Nanobody design against an HK97 gp10 family phage protein

The surface covered by the nanobody lay along a strand of the target, an HK97 gp10 family phage protein from Sphingobacterium, and took in a neighbouring helix and the edge of a second. It offered exposed backbone and hydrophobic side chains, bordered by charged ones.

Target sequence: MAKVTFKPMFNMSDIKEYINDFRAQINDHVISVLIDLATKAANDARSHAEFINHTHNLRSSIGAVVFKNGLIVHSDFKLSGNGGDGMAKGEQVSKENLPPKGIGMMLVAGEDYAFYVEAKDNKWVISGSSMRLEKVLERLV

Starting nanobody: EVQLVESGGGLVQAGGSLRLSCVASGIGSKLKFMAWYRQPPGNERDWVATILDSSTSYADSVKGRFTVSRDNAKNTLYLQMNSLEPEDTATYYCWDVIRDIWGQGTLVTVSS

Modelled complex:
């Protein structure tokens, strides 16, 4: 039986869709990894709040978000006691400091934050307002 | 290309329920990583819920009241909204997170 190794011609729309699917699969994996990282970072910060004031407001302000191009994809804040004002503050800090480009995650505690975000050329950077939070991220990446 | 069309919005009394649908069409639509956003009148869009692979997450303001789900056979994302409050009044959008594609939105009005 004769075997044809490759005969079908892809039209340009088929090629574009194949490339888009491949990129989507890569981005799905990156976001899934970032959600796991965000969960671990927030749990670590809440568990080790000794470098942060131990009030219910402060503990409730500790959380993490995953973002893409300035938009939240995932948020992990947990209410502690009557700390609702603290949680609202943490959520506000996360929204106010989202990098406008790139995929990443942000750890928040009180008014402080640190993020791990894709920069140009697939380099990932850690930056933020707090060296302590940056070090939490550095230990986890 | 991939297109998203929301439906199911309408007028509902406080305490009521609505189910929003977001139907995806086009080559490559997978609904694996999708989100719901809402835009209250005169305000910016706010994150509501995300479904990513096997996990879901919700904004604190909707936890326990809203449920996101997906029917891959129908290429449809759902948002079940229960115990609606006037503050839930907004245009609701579905978002394909990876492709950065938005639907046109469906209006939900919750009357007191």
């Amino acid at each position: 039986m004769a075997k044809v190794t490759f005969k079908p011609m892809f039209n340009m729309s088929d090629i574009k869709e194949y490339i888009n699917d491949f990129r989507a699969q890569i981005n799905d994996h990156v976001i899934s990894v970032l959600i796991d990282l965000a969960t671990k970072a927030a749990n670590d910060a809440r568990s080790h709040a000794e470098f942060i004031n131990h009030t219910h407001n402060l503990r409730s302000s500790i959380g993490a978000v995953v973002f893409k191009n300035g938009l939240i994809v995932h948020s992990d804040f947990k209410l502690s006691g009557n700390g609702g004002d603290g949680m609202a503050k943490g959520e506000q800090v996360s929204k106010e400091n989202l990098p406008p480009k790139g995929i990443g995650m942000m750890l928040v505690a009180g008014e402080d934050y640190a993020f791990y975000v894709e920069a140009k050329d697939n380099k990932w950077v850690i930056s933020g307002s707090s060296m302590r939070l940056e070090k939490v991220l550095e230990r986890l990446v | 290309e991939v297109q998203l069309v929301e439906s199911g919005g309408g007028l509902v009394q406080a305490g009521g329920s609505l189910r929003l649908s977001c139907v995806a069409s086009g080559i490559g639509s997978k609904l694996k990583f999708m989100a719901w956003y809402r835009q209250p009148p005169g305000n910016e869009r706010d994150w509501v819920a995300t479904i990513l692979d096997s996990s879901t997450s919700y904004a604190d303001s909707v936890k326990g009241r809203f449920t996101v789900s997906r029917d891959n056979a129908k290429n449809t994302l759902y948002l079940q909204m229960n115990s609606l409050e006037p503050e839930d009044t907004a245009t609701y959008y579905c978002w394909d997170v990876i492709r950065d594609i938005w639907g046109q939105g469906t209006l939900v009005t919750v009357s007191s």

Residues are numbered sequentially along each chain, not by an antibody scheme. All structures and effects described here came from computation, and none was measured in an experiment. Each step made one change to the template, meaning the best design up to that point, and was judged against it.

The first step was T50→I in CDR2, and in a word the prediction was worse, by a large margin. T50 had packed against target V73 and hydrogen-bonded to its backbone. Isoleucine is bulkier and has no hydroxyl, so it probably fitted poorly against the strand. The variant could not be placed reliably on the target and was dropped.

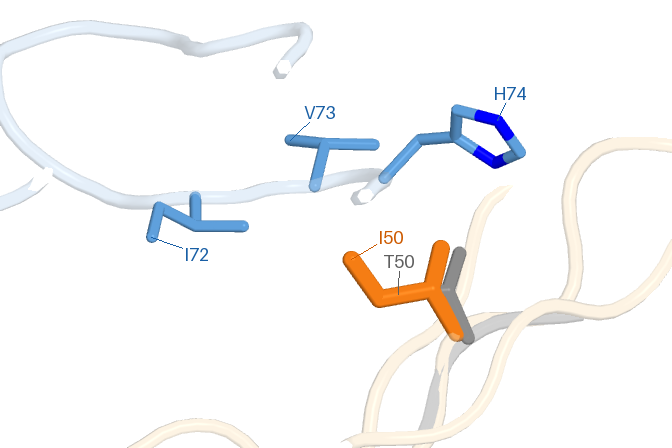
T50→I, laid onto the earlier design's pose beside target I72, V73 and H74, with the old side chain gray, the new one orange and target residues blue. The close-ups each come from a single predicted structure, whose polar contacts are dashed; a bond that most other predictions lack is treated as absent in the text.

The verdict on K30→Y, in CDR1, was essentially unchanged predicted binding. Neither the lysine nor the tyrosine kept steady contact with the target, which may be why trading a charge for a ring mattered so little. The template kept K30.

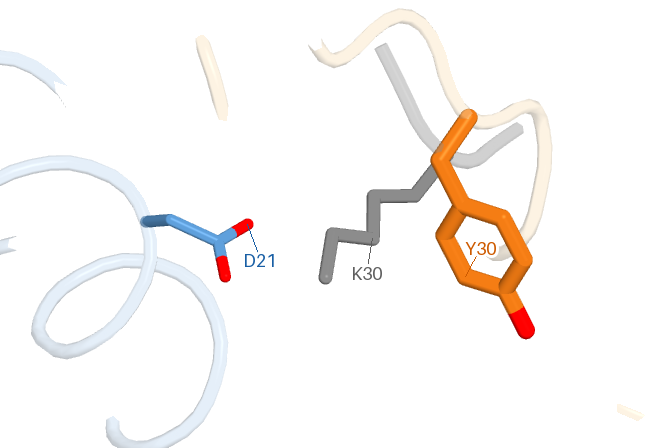
K30→Y, shown with target D21.

For I98→F, in CDR3, the computed outlook was strongly negative. I98 had rested on A24, N27 and D28 of the target helix while its backbone hydrogen-bonded to target K68. With phenylalanine, no dependable binding arrangement emerged, suggesting that a rigid ring was too large for this spot between helix and strand. I98 stayed.

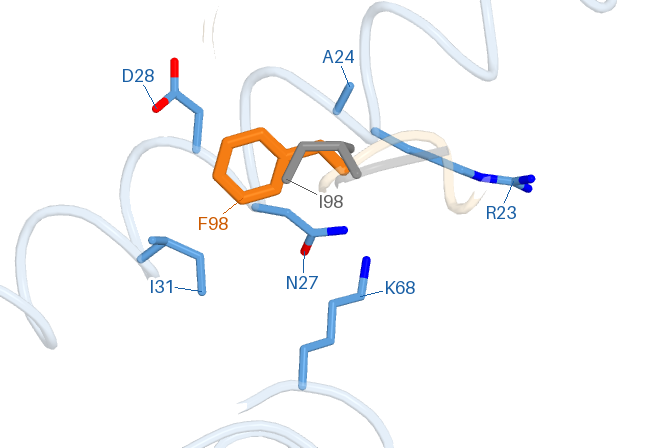
I98→F among target R23, A24, N27, D28, I31 and K68.

Summed up in a word, F33→Y in CDR1 was predicted to be better. Both rings packed against target D28, so the contacts at this step did not explain the difference. Tyrosine keeps the ring and adds a hydroxyl, which plausibly suits a polar, acidic part of the helix. The Y33 design became the template.

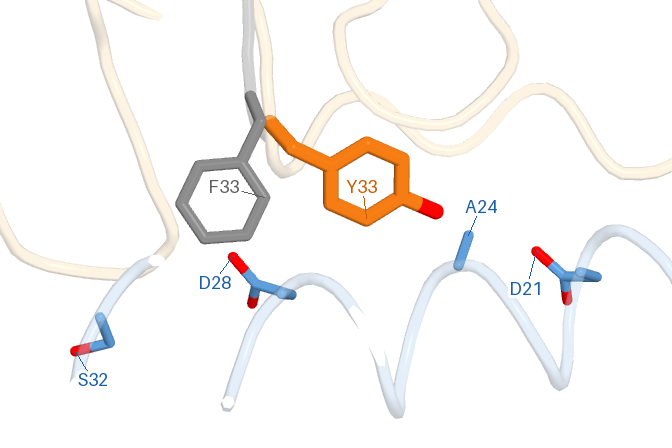
F33→Y with target D21, A24, D28 and S32.

On V97→A, in CDR3, the verdict was greatly reduced predicted binding. V97 had packed on target V73 and made a backbone hydrogen bond to target K68. Alanine could in principle make the same bond, so the missing hydrophobic bulk was the likelier reason that the model found no convincing placement. The valine was retained.

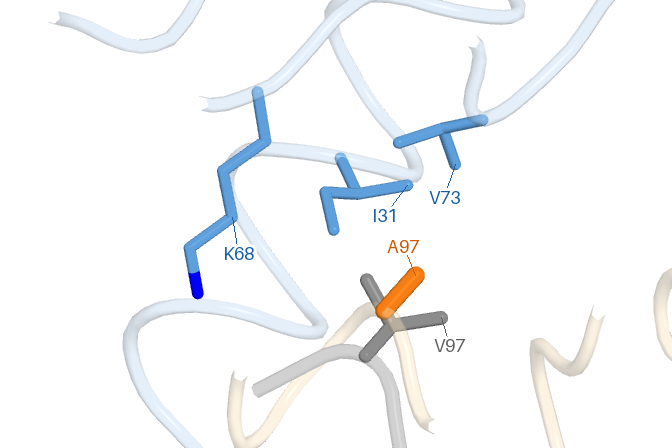
V97→A near target I31, K68 and V73.

The binding outlook for D53→Y, in CDR2, was negative in the model. Neither residue touched the target consistently, leaving the decline unexplained by contacts. An indirect effect on the loop's shape was one possibility. D53 remained in the template.

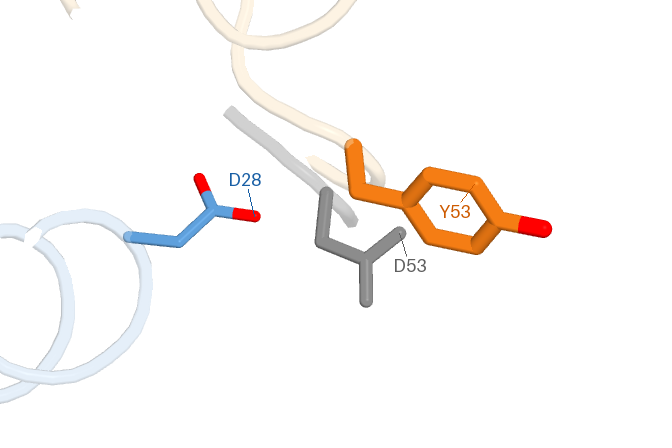
D53→Y, shown with target D28.

D100→S, in CDR3, came out far worse in the prediction. D100 had only grazed target K68, yet the serine variant had no trustworthy position on the target. So light a contact hardly accounted for this, though the aspartate may have offered a favorable charge near the lysine or helped to shape CDR3. The change was discarded.

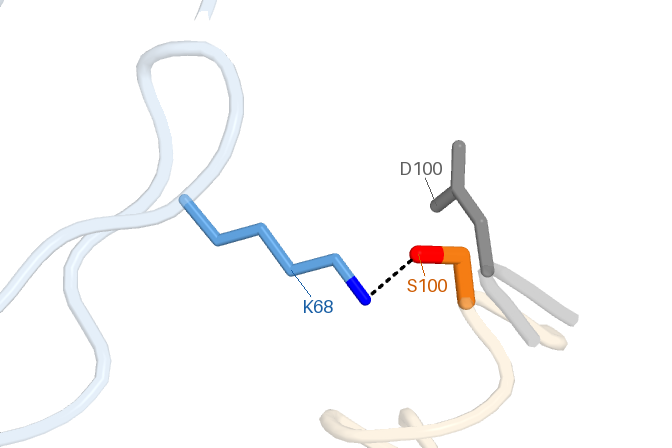
D100→S beside target K68.

The computed verdict on I27→S, in CDR1, was much the same binding as before. The isoleucine had made no lasting contact, and the serine just brushed target E17. The position seemed too peripheral for its polarity to count, and the template kept I27.

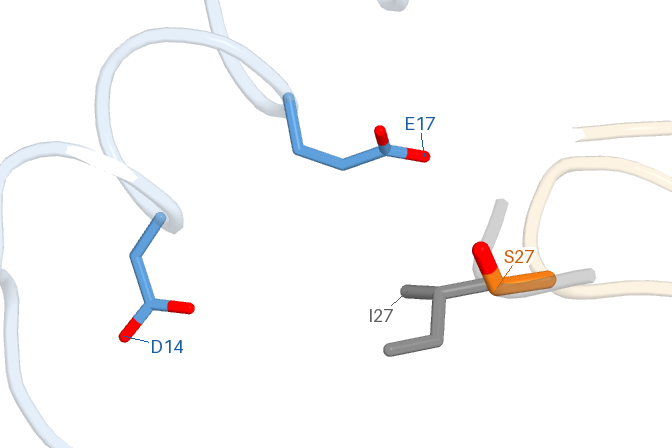
I27→S with target D14 and E17.

R99→H, in CDR3, had a neutral predicted outlook. R99 had formed a salt bridge with target D21 in the starting design, but in the current template it had no steady partner, and histidine found none either. Elsewhere, binder Y33 gained a hydrogen bond to target S32 without lifting the result. The template was left as it was.

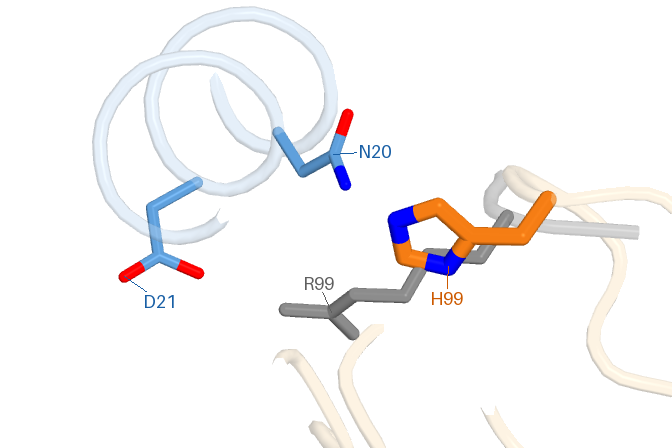
R99→H near target N20 and D21.

The short answer for W95→L, in CDR3, was far worse predicted binding. The tryptophan had lain across L71 and V73 on the target strand, and without it the nanobody could not be positioned with confidence. Leucine is also hydrophobic but much smaller, so this patch appeared to need the broad cover of the ring. W95 stayed.

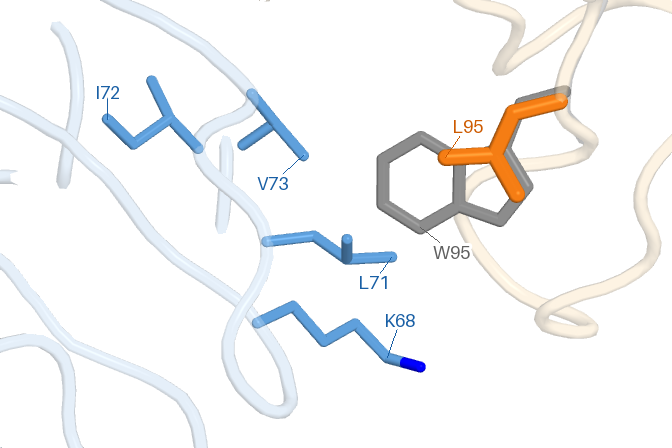
W95→L against target K68, L71, I72 and V73.

For L52→K, in CDR2, the verdict was reduced binding in the model. L52 had packed on target I35. The lysine still reached I35 and also packed against and hydrogen-bonded to target S32. That extra bond presumably did not repay the cost of bringing a charge next to a hydrophobic side chain, and the leucine was kept.

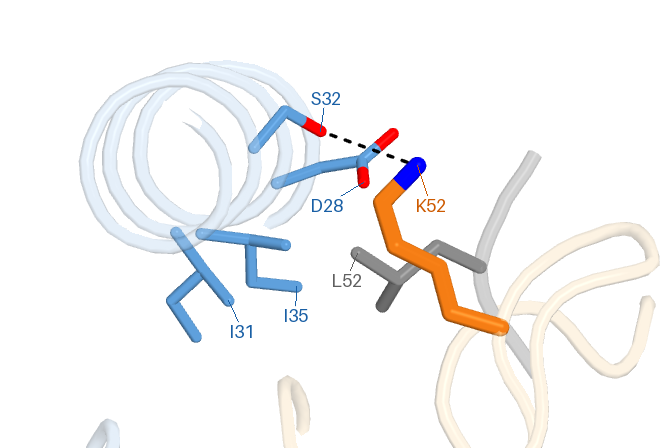
L52→K beside target D28, I31, S32 and I35.

The predicted outlook for T50→S, in CDR2, was strongly positive. Serine preserved the hydrogen bond to the backbone of target V73 and gave up the threonine's packing on that residue. Binder L52 now packed on V73, binder D60 made a backbone hydrogen bond to target E91, and binder K63 bonded to the backbone of target F77. Together with the isoleucine result, this suggested a tight site where a hydroxyl was useful and shedding a methyl group let the surrounding surfaces settle together. This design, carrying Y33 and S50, became the template.

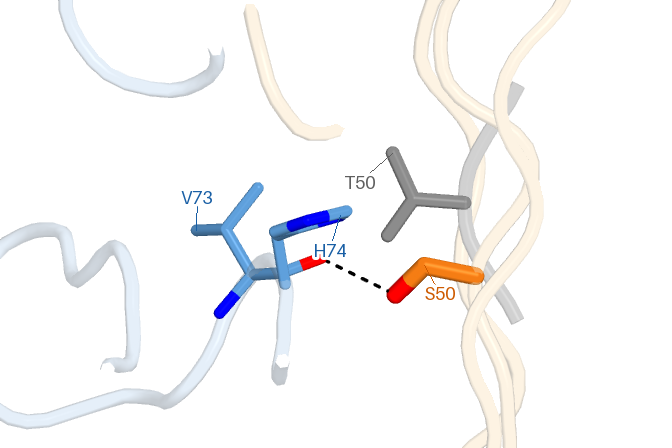
T50→S with target V73 and H74.

In a word, A59→T in CDR2 was predicted to be neutral. Alanine had been in faint contact with target E91, whereas threonine hydrogen-bonded to it, and binder I27 picked up packing on target E17. A bond near the rim may gain little over the bonds both partners could make with water. The change was not carried forward.

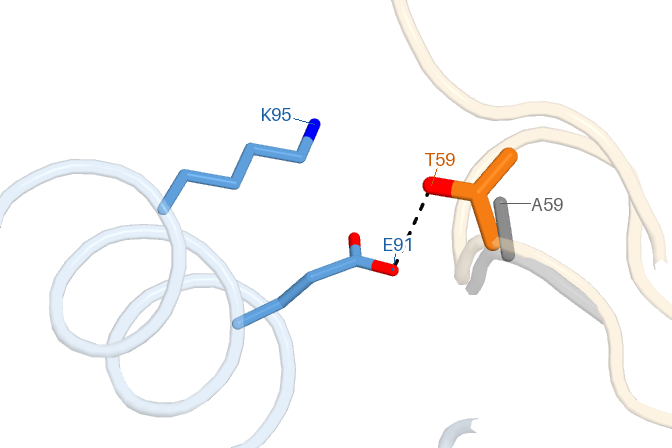
A59→T near target E91 and K95.

The verdict on I98→Y, in CDR3, was weaker predicted binding. In this template I98 packed on target A24, N27 and I31. Tyrosine kept the backbone bond to target K68, packed on N27, D28 and I31, and hydrogen-bonded to the backbone of N27 and I31, but it lost A24. Binder W47 gained packing on target V73, while binder D46 lost its salt bridge to target K95. As with phenylalanine, the ring was probably too bulky, and here it seemed to shift the wider interface. I98 was retained.

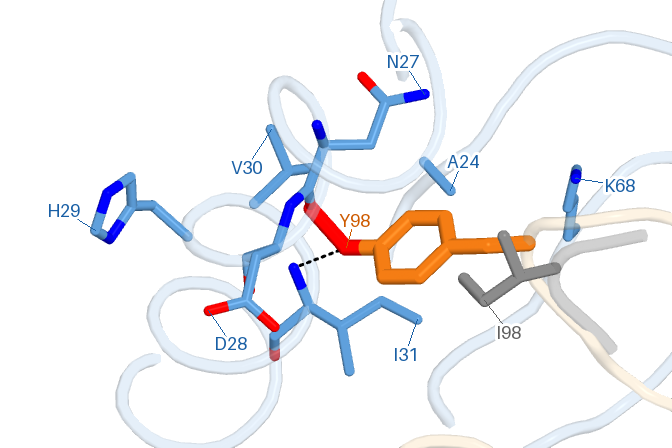
I98→Y among target A24, N27, D28, H29, V30, I31 and K68.

For S54→D, in CDR2, the modelled outlook was neutral. Neither side chain engaged the target steadily, so the added charge apparently had little to act on. Packing between binder I27 and target E17 appeared again, to no clear benefit. The template kept S54.

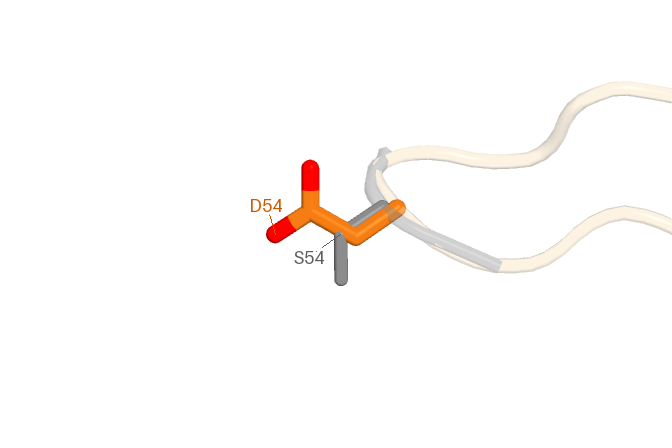
S54→D, with no target residue close enough to be drawn.

I98→T, in CDR3, was best summed up as neutral for predicted binding. Threonine kept the packing on target A24 and the backbone bond to target K68, and exchanged contacts with N27 and I31 for packing and a hydrogen bond with D28. Binder R99 regained its salt bridge to target D21 and packed on A24. Threonine branches close to the backbone, as isoleucine does, so compact shape appeared to matter more here than hydrophobicity. The template was unchanged.

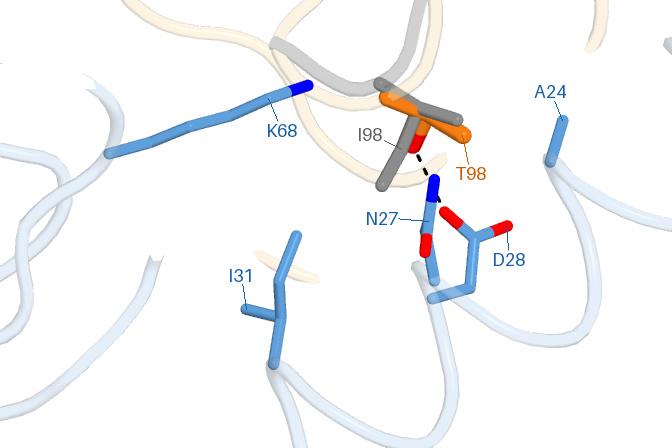
I98→T with target A24, N27, D28, I31 and K68.

The best design overall was the starting nanobody with F33→Y and T50→S, predicted to bind far better than the original. In its confidently modelled interface, Y33 packed on target D28 and I31 and hydrogen-bonded to both the side chain and backbone of D28, while binder K32 formed a salt bridge with the same aspartate.

Final nanobody: EVQLVESGGGLVQAGGSLRLSCVASGIGSKLKYMAWYRQPPGNERDWVASILDSSTSYADSVKGRFTVSRDNAKNTLYLQMNSLEPEDTATYYCWDVIRDIWGQGTLVTVSS

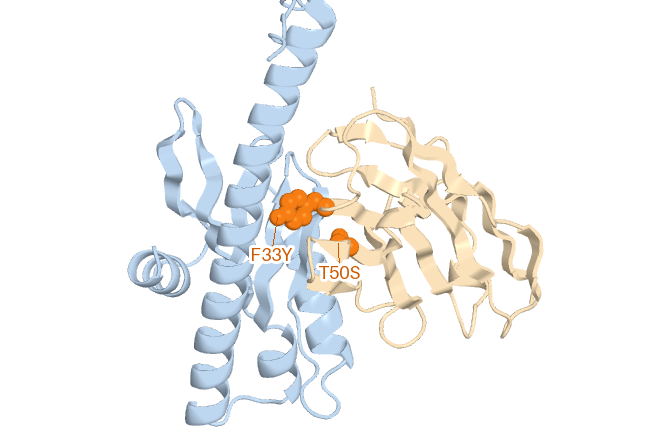
The whole final complex, with the target pale blue, the binder pale orange and the side chains that differ from the start as orange spheres.

Along the target strand, the predictions favored hydrophobic cover for L71 and V73, supplied by the binder's large W95 and branched V97, with a small hydroxyl side chain at binder position 50 bonding to the V73 backbone. Binder Y37, W47, S57 and W102 also lined this strand, although they were never varied. On the adjoining helix, the predictions favored tyrosine at binder position 33 against target D28, leucine over lysine at 52 against target I35, and a compact residue at 98, either isoleucine or threonine, against target A24.

The changes to avoid, by these predictions, were extra bulk at binder position 50, aromatic rings at 98, smaller side chains at 95 and 97, and a charge at 52. The aspartates at 53 and 100 were worth keeping despite their lack of firm contacts. The changes tried at 27, 30, 54, 59 and 99 made little difference, and a close fit at the centre of the interface appeared to count for more than added hydrogen bonds at its edge.